Shaping a minibinder against a Mycobacteriales metallo-beta-lactamase superfamily protein

A methionine, with a proline as its neighbour, lay at the centre of the binding site on the target, a metallo-beta-lactamase superfamily protein from Mycobacteriales. A 76-residue helical minibinder was varied against this site, and each design was compared with the best so far, called the baseline. Every structure and every change in binding came from computation, and none was checked by experiment.

Target sequence: MAEPFREIAPGLFWLGDCLKFEYGDEIWHGHVSTYLVVGDERTLLLDTGHPAHWGVVESALDELLGDRPLDFVLPTHPEMPHAGNLPHLARKYPGLTVVGDTRDYHLYYPQLAERLAPTPVGERIDLGGREIHVLPAIWRDLPNTVWAFDTGSGVMFVADGFSYSHHHFNGECRLYSSELPQAPDLEQTVFLNERALFWTRHVDSGHSEPDLEALFERYRPTLVAPAHGSVIDRLDEMVELLKTGMAESRKQNRLVAAQWAPTDGTR

Starting binder: RRFEFLYGLDVEDLVYKVHGQLWEYKIGGDGDFEDLEELMEIAEYHYDKNPDDEDSRYYAGFLYFQAFYLREFFRN

The predicted pose of the binder on its target:
Amino acid sequence: MAEPFREIAPGLFWLGDCLKFEYGDEIWHGHVSTYLVVGDERTLLLDTGHPAHWGVVESALDELLGDRPLDFVLPTHPEMPHAGNLPHLARKYPGLTVVGDTRDYHLYYPQLAERLAPTPVGERIDLGGREIHVLPAIWRDLPNTVWAFDTGSGVMFVADGFSYSHHHFNGECRLYSSELPQAPDLEQTVFLNERALFWTRHVDSGHSEPDLEALFERYRPTLVAPAHGSVIDRLDEMVELLKTGMAESRKQNRLVAAQWAPTDGTR
Amino acid sequence: RRFEFLYGLDVEDLVYKVHGQLWEYKIGGDGDFEDLEELMEIAEYHYDKNPDDEDSRYYAGFLYFQAFYLREFFRN
């Protein structure tokens, strides 16, 4: 049985499970990642996982934290895979505070209103011996999407940015990009990108590449941790593939824009 | 109505079905403006149906706002 988590750096644990998609005769995986960061004084969970995976996430938290509380949860943005387990987490951890860019969370979940502690882009969350820096999301699907950086590990968390679907056998859900039995290809990056970052089909994402390059130059991440797909450990190769996928999504966006004309009945 | 069967689902199945439909709408595939409004009505029904069930209200409310935001993104 595969472990419900993987330690990817000291005090940094990769949790979650895959959503599975039937695509032709194949099953494609879109991992729904959450990351537990354990500081000397405080703990933080980055994203919550999809509700379907609560059992896996809870089991991992029980094993990793024991009696220690979860102090913070940072949903990178308010979508089901990233915020869907907030009710479960809030009940399990009575002292839990929701951090990040918490715009409109009181509308989604009024019961959490008093637990929101807005920490938007530019803020830092001190965990003791390490900090989580809240970063601008260079590629984002919602106005309040944030990225994050863990100073203890050098890992950058990029939400739906750099997301991709992949293949693997059951029990191989926490493999690095270099460990996958088949390297992801362009189609797998396009498939998930056009769903997660659908705006890239309507707007040229190439204008944001200088900002991405500046962010990577400033922080020099050791790993890139997307919310969907494997943790990226061969940055140069995967970054180029994923940038190409973003550009290809724009070509398909032109095709999709043509489809926005009234249907001719073939649909 | 196209999504009439969703009124009878429990909230867990509702989450999967509506989330999938919103994804397909994003890529310009299956759905239109009226489908988003029907999904919002269904989410509101589930929100009101279980006033004491915190999870049902959270998921239904969350689905409502996801459909609402998508509709507003494409309205213009």

The binder initially met the target through its second and fourth helices. From the second, Val15 touched the target's central Met80, while Tyr59, Phe62 and Leu63 reached it from the fourth. Nearby, binder Asp55 formed a salt bridge with target Arg91. All mutations below were made in the binder.

The first design combined Tyr16Val and Ile27Trp in helix 2 with Phe62Ile in helix 4. On the target, Tyr16 had touched His50 and Ala52, Ile27 had lain against Glu194 and Arg195, and Phe62 had covered Pro78 to Met80, Ala83 and Tyr108. The combination was predicted to be neutral and was not kept. In a shifted pose, Val16 retained only target Ala52, Ile62 retained only Met80, and Trp27 met Leu192. Gains and losses may have cancelled.

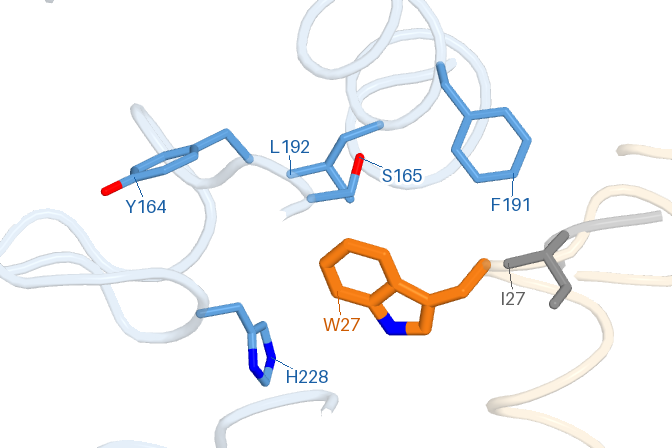
Ile27Trp near target Phe191, Leu192 and His228, with the old binder laid onto the new pose, the old side chain gray, the new one orange and target residues blue. Each close-up shows one of several predicted models, with close polar atoms joined by dashes; the text counts only contacts that most of the models share.

Phe62Leu altered the same broad contact around target Met80, together with Tyr69Arg, which removed a helix 4 hydrogen bond to target Asp104 and packing against Tyr108. Predicted affinity was higher, and this design became the baseline. The binder moved, leaving Leu62 against target Glu79, Met80 and Tyr108, while Arg69 hydrogen-bonded to the backbone of Pro78 and touched Leu142. Leucine probably supplied enough nonpolar surface with less bulk, and arginine the reach to a backbone carbonyl, although their contributions could not be separated.

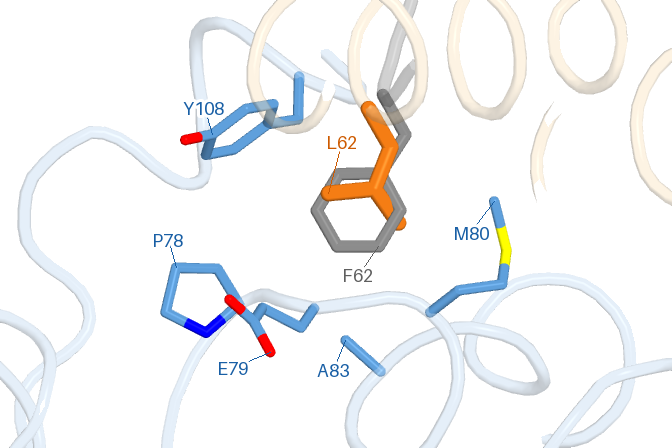
Phe62Leu among target Pro78, Glu79, Met80, Ala83 and Tyr108.

Gly28Ser, Glu54Val and Arg57Ala came next. Gly28 had grazed target Ala258 from helix 2, while in helix 4 Glu54 had rested on target Gln111 and Arg57 had brushed Tyr108. The set was predicted to be strongly deleterious. No reliable pose emerged, and such light contacts did not explain so large a loss.

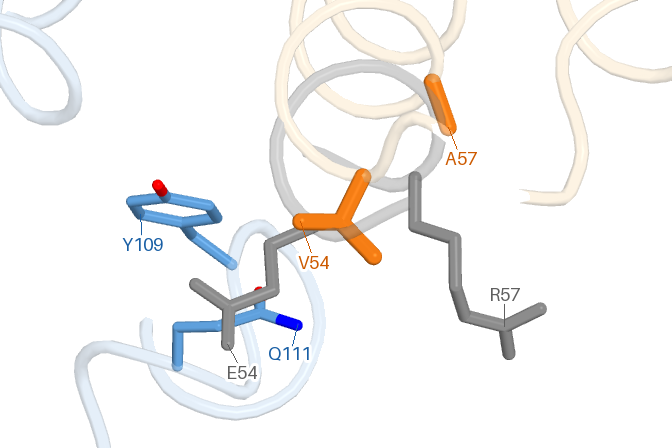
Glu54Val and Arg57Ala near target Tyr109 and Gln111.

Tyr59Phe was paired with Arg69His. Tyr59 had packed against target Pro51 and Met80 and hydrogen-bonded to the backbone of Gly84, while Arg69 had reached the backbone of Pro78. Predicted affinity was lower, and the binder could not be placed with confidence. Phenylalanine lacks the hydroxyl and histidine is shorter than arginine, so either backbone bond may have been lost.

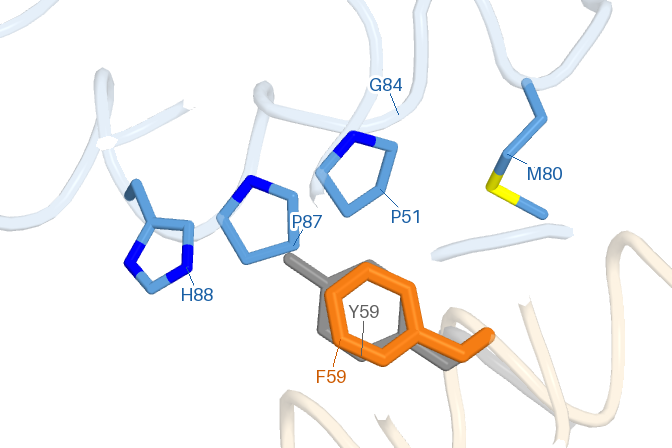
Tyr59Phe beside target Pro51, Met80 and Gly84.

Another design carried Glu24Val, Tyr47Phe and Leu62Tyr. Glu24 had no lasting contact, Tyr47 in helix 3 had skimmed target Leu107, and Leu62 had sat against Glu79, Met80 and Tyr108. These mutations were predicted to be deleterious, and the pose was uncertain. Position 62 had already accommodated phenylalanine, isoleucine and leucine, so a hydroxyl in this largely nonpolar spot was one possible cause.

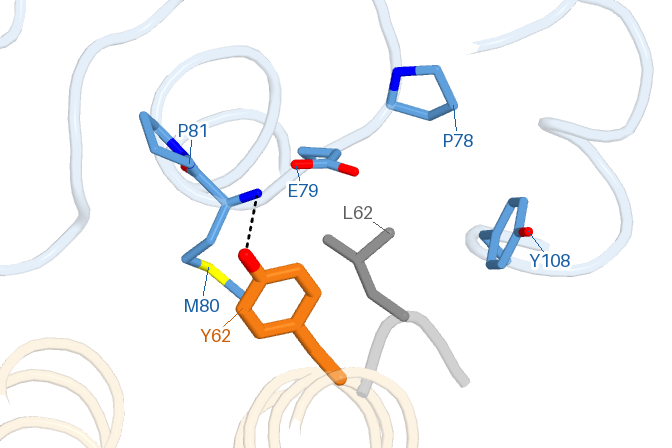
Leu62Tyr near target Glu79, Met80 and Tyr108.

Trp23Met and Phe65Leu replaced aromatic residues that had touched target Trp260 from helix 2 and target Tyr108 from helix 4, respectively. Predicted affinity was essentially unchanged, and the baseline stood. Met23 kept target Trp260 and added Arg195, while Leu65 stayed on Tyr108. Elsewhere, binder Glu24 regained an earlier salt bridge with target Arg195, and binder Gln66 lost a hydrogen bond to the Met80 backbone. In this pose, smaller hydrophobic side chains apparently sufficed.

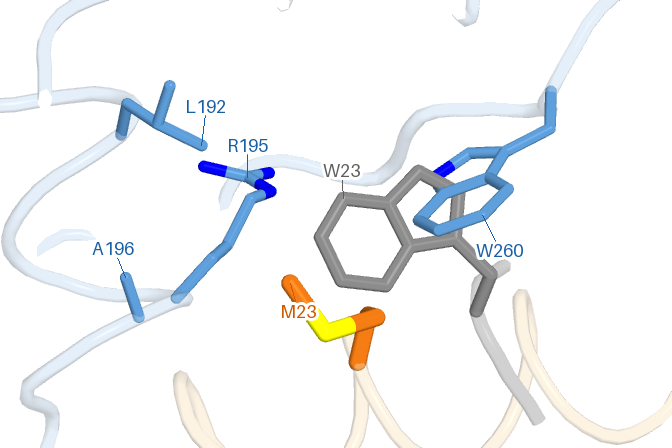
Trp23Met near target Arg195 and Trp260.

In helix 4, Asp55Phe removed the partner of target Arg91, and Leu63Lys replaced a contact with target Met80. Predicted affinity was much lower, with no dependable pose. The pair put a hydrophobic ring beside a charge and a charge beside a hydrophobic side chain, and either mismatch could have been responsible.

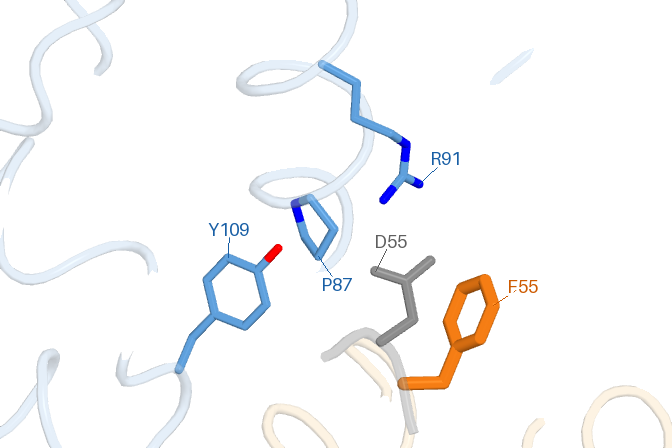
Asp55Phe near target Pro87, Arg91 and Tyr109, with the variant laid onto the earlier pose.

Val15Leu, Tyr16Glu and Glu54Arg were then made together. In helix 2, Val15 had touched target Pro51 and Met80, and Tyr16 had touched Ala52, Thr266 and Arg267. Glu54 had lain on target Gln111. The design was predicted to be highly deleterious, and its placement was unresolved. Leucine may have crowded the methionine, or the new charges may have suited their surroundings poorly.

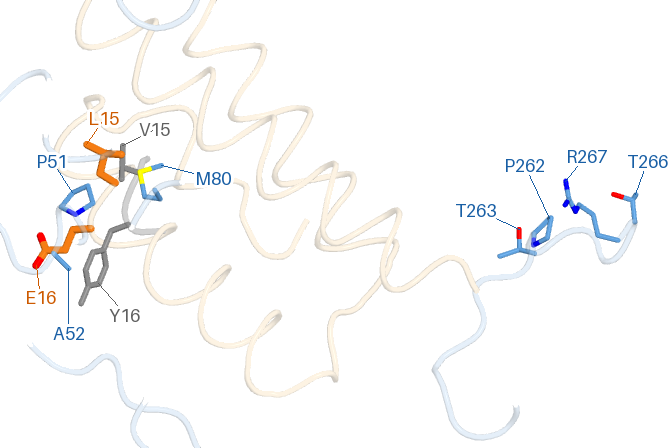
Tyr16Glu and Val15Leu near target Pro51, Ala52, Met80 and Arg267.

Gly20Leu and Gly28Lys in helix 2 were combined with Glu54Pro. Gly20 had no persistent partner, Gly28 had only grazed target Ala258, and Glu54 had touched Gln111. The mutations were predicted to be strongly beneficial and were carried into a new baseline. The pose shifted, with Pro54 against target Tyr109 and Gln111, and binder Asp55 gaining a hydrogen bond to Tyr109. Leu20 had no steady contact, and Lys28 only brushed target Glu22 and Arg195. Replacing glycines may have stiffened helix 2, while proline, unlike the valine and arginine tried earlier, may have fixed the beginning of helix 4 in a useful shape.

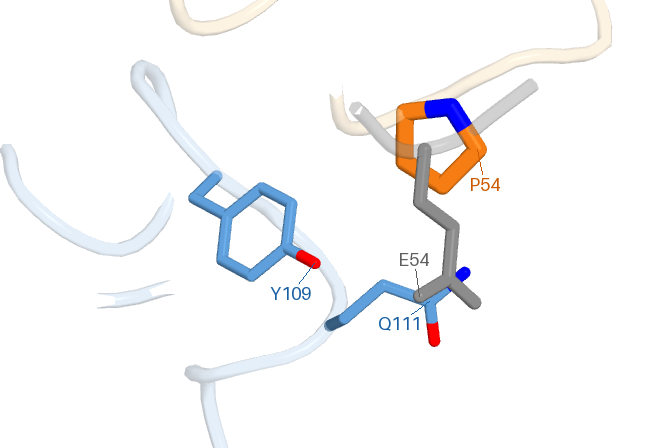
Glu54Pro beside target Tyr109 and Gln111.

The next design contained Ile27Val, Asp30Asn and Phe73Trp. Ile27 had packed against target Phe21 and Phe191, with a backbone hydrogen bond to Arg195. Asp30 lay in a loop without a regular partner, and Phe73 in helix 4 had touched target Phe198. Predicted affinity fell sharply. Val27 lost target Phe21 but kept the other contacts, Trp73 remained on Phe198, and Asn30 found no partner. Thinner packing may have contributed, but it hardly accounted for the size of the drop.

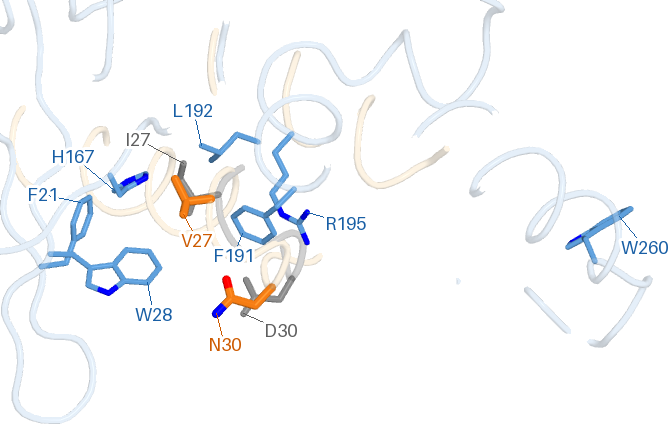
Ile27Val and Asp30Asn, with target Phe21, Phe191 and Arg195.

Gly61Thr filled a helix 4 position with no stable contact, while Phe73Arg replaced the ring against target Phe198. This pair was predicted to be beneficial and became the baseline. Thr61 packed against target Tyr108, and Arg73 kept Phe198 while adding a hydrogen bond to the Arg195 backbone. Binder Arg69 lost a bond to the backbone of target Asp141. Both mutations plausibly helped, threonine by filling a gap and arginine by offering a flat group for packing along with far-reaching hydrogen-bond donors.

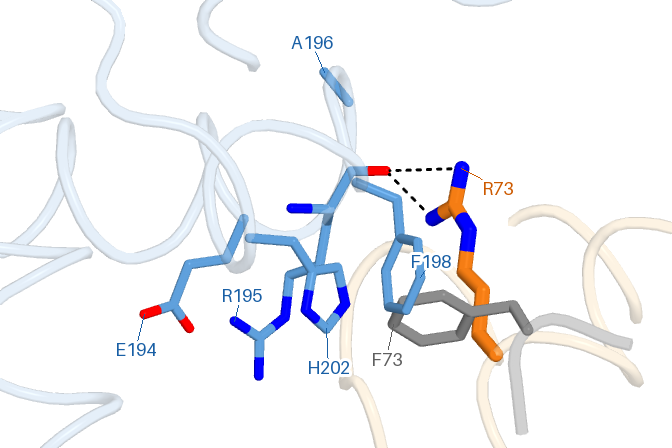
Phe73Arg near target Arg195, Ala196 and Phe198.

Phe65Leu was tried again, now with Glu34Ile in helix 3. Phe65 had rested on target Tyr108, and Glu34 had just reached Arg267. Predicted affinity was far lower. Leu65 still touched target Tyr108 and Ile34 had no steady partner, but the binder shifted and its Gln66 lost both target Glu79 and the Met80 backbone. Since Phe65Leu had earlier been part of a neutral design, the cost may have come from Glu34Ile or from the changed baseline.

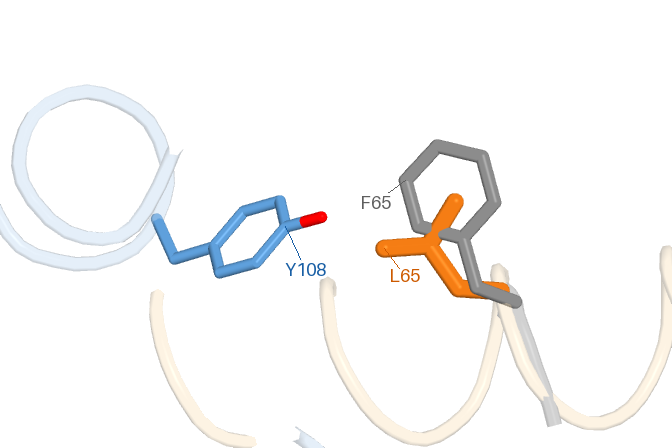
Phe65Leu beside target Tyr108.

Asp55Ala and Tyr59Trp changed neighbouring turns of helix 4. Asp55 had engaged target Pro87, Arg91 and Tyr109, while Tyr59 had joined Pro51, Met80 and the Gly84 backbone. The pair was predicted to be severely deleterious, and no trustworthy pose was found. Alanine could make neither the salt bridge nor the side-chain hydrogen bond, and tryptophan may have been too bulky.

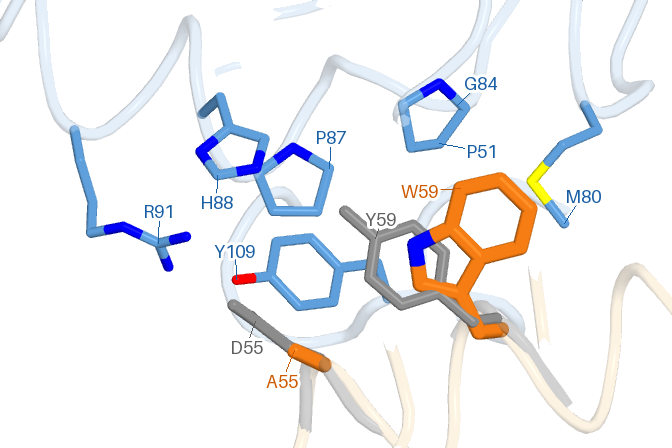
Tyr59Trp and Asp55Ala near target Met80, Gly84, Arg91 and Tyr109, with the variant laid onto the earlier pose.

In helix 2, Tyr16Leu replaced a contact with target Ala52, and Ile27Met changed a residue whose backbone bonded to target Arg195. Predicted affinity was much lower. Leu16 now met target Tyr109, and Met27 kept the backbone bond while packing against Leu192, Arg195 and Trp260. Binder Tyr59, however, lost its bond to target Gly84, suggesting that the added packing came at the expense of the central fit.

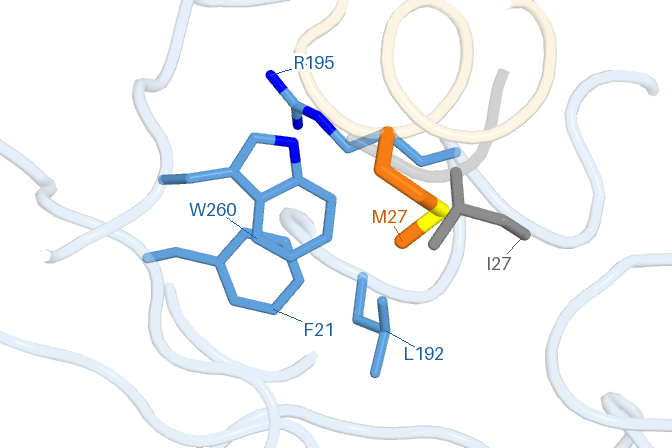
Ile27Met near target Leu192, Arg195 and Trp260, with the old binder laid onto the new pose.

Trp23Met and Asp55Ala were revisited with Glu24Lys. Trp23 by now nestled among target Leu19, Phe21, Gly30, Val32 and His228, Glu24 grazed Phe21, and Asp55 held Arg91 and Tyr109. The design was predicted to be strongly deleterious. In the altered pose, neither Met23 nor Lys24 made lasting contact, and Ala55 retained only target Pro87. Methionine had been tolerated when position 23 faced target Trp260, but probably could not fill this pocket. The loss of the aspartate was an equally plausible cause.

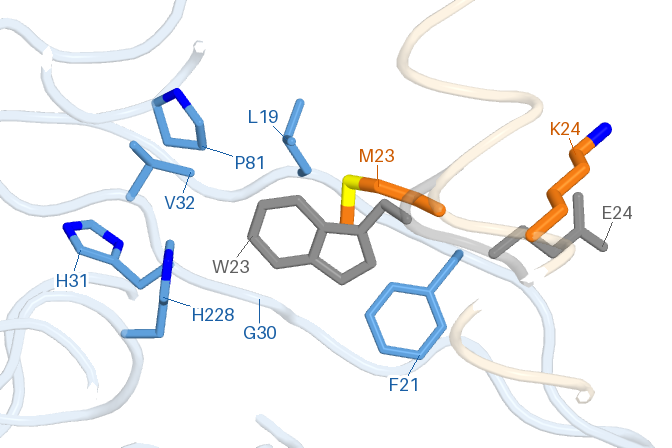
Trp23Met and Glu24Lys near target Leu19, Phe21, Val32 and His228.

Tyr47Lys, at a position with no steady contact, accompanied Tyr59Trp, at the tyrosine beside target Pro51, Met80 and Gly84. Predicted affinity again dropped steeply. Lys47 remained free of the target. Trp59 kept Met80 and the Gly84 bond on the target but exchanged Pro51 for Pro87 and His88. The larger ring may have fitted poorly, although an effect of Lys47 on the binder's own fold could not be excluded.

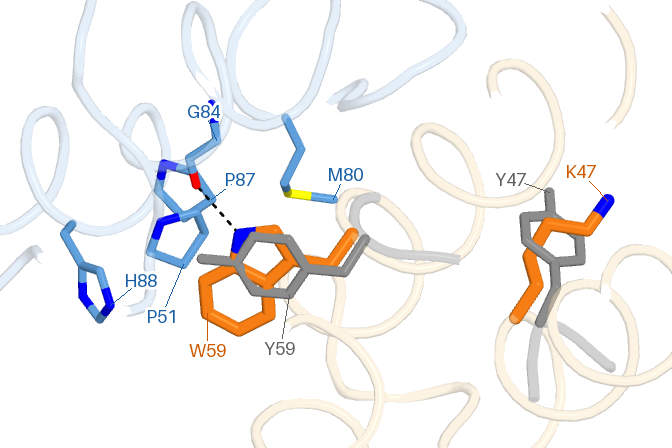
Tyr59Trp and Tyr47Lys, with target Pro51, Met80, Gly84, Pro87 and His88.

The best design overall carried Gly20Leu, Gly28Lys, Glu54Pro, Gly61Thr, Leu at 62 (Phe62Leu), Tyr69Arg and Phe73Arg. Its predicted affinity was far higher than that of the starting binder, and its interface was modelled with confidence. Here Leu20 and Lys28 touched target Phe21 and Tyr23, respectively, and Arg69 formed a salt bridge with target Glu79.

Final binder: RRFEFLYGLDVEDLVYKVHLQLWEYKIKGDGDFEDLEELMEIAEYHYDKNPDDPDSRYYATLLYFQAFRLRERFRN

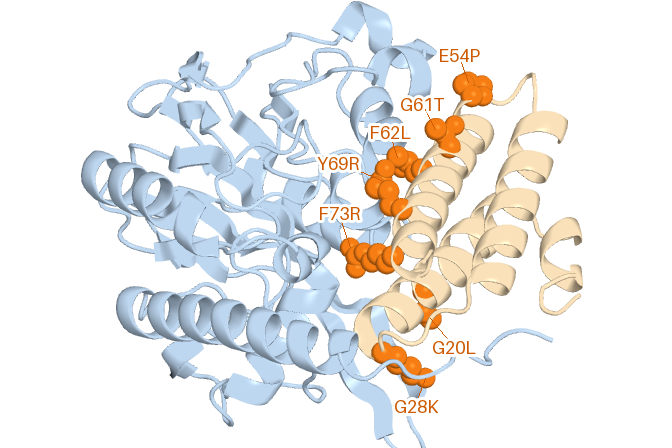
The whole final complex, with the target pale blue, the binder pale orange and side chains that differed from the start as orange spheres.

With the caveat that no mutation was tested alone, the predictions favored a nonpolar collar around target Met80, formed by binder Val15, Leu62, Leu63 and the ring of Tyr59, whose hydroxyl could reach the Gly84 backbone. They favored aspartate at binder position 55 for target Arg91 and Tyr109, with proline just before it. Binder Tyr58, Thr61 and Phe65 covered target Tyr108, Trp23 filled the pocket by target Phe21 and His228, and long, positively charged arginines at binder positions 69 and 73 reached target Glu79 and the Arg195 backbone. The predictions argued against removing the charge at 55, exchanging Tyr59 for another aromatic residue, or placing polar groups at 62 and 63. On the later baselines, they also disfavored designs that reduced Trp23 or Phe65, or replaced Tyr16 or Ile27.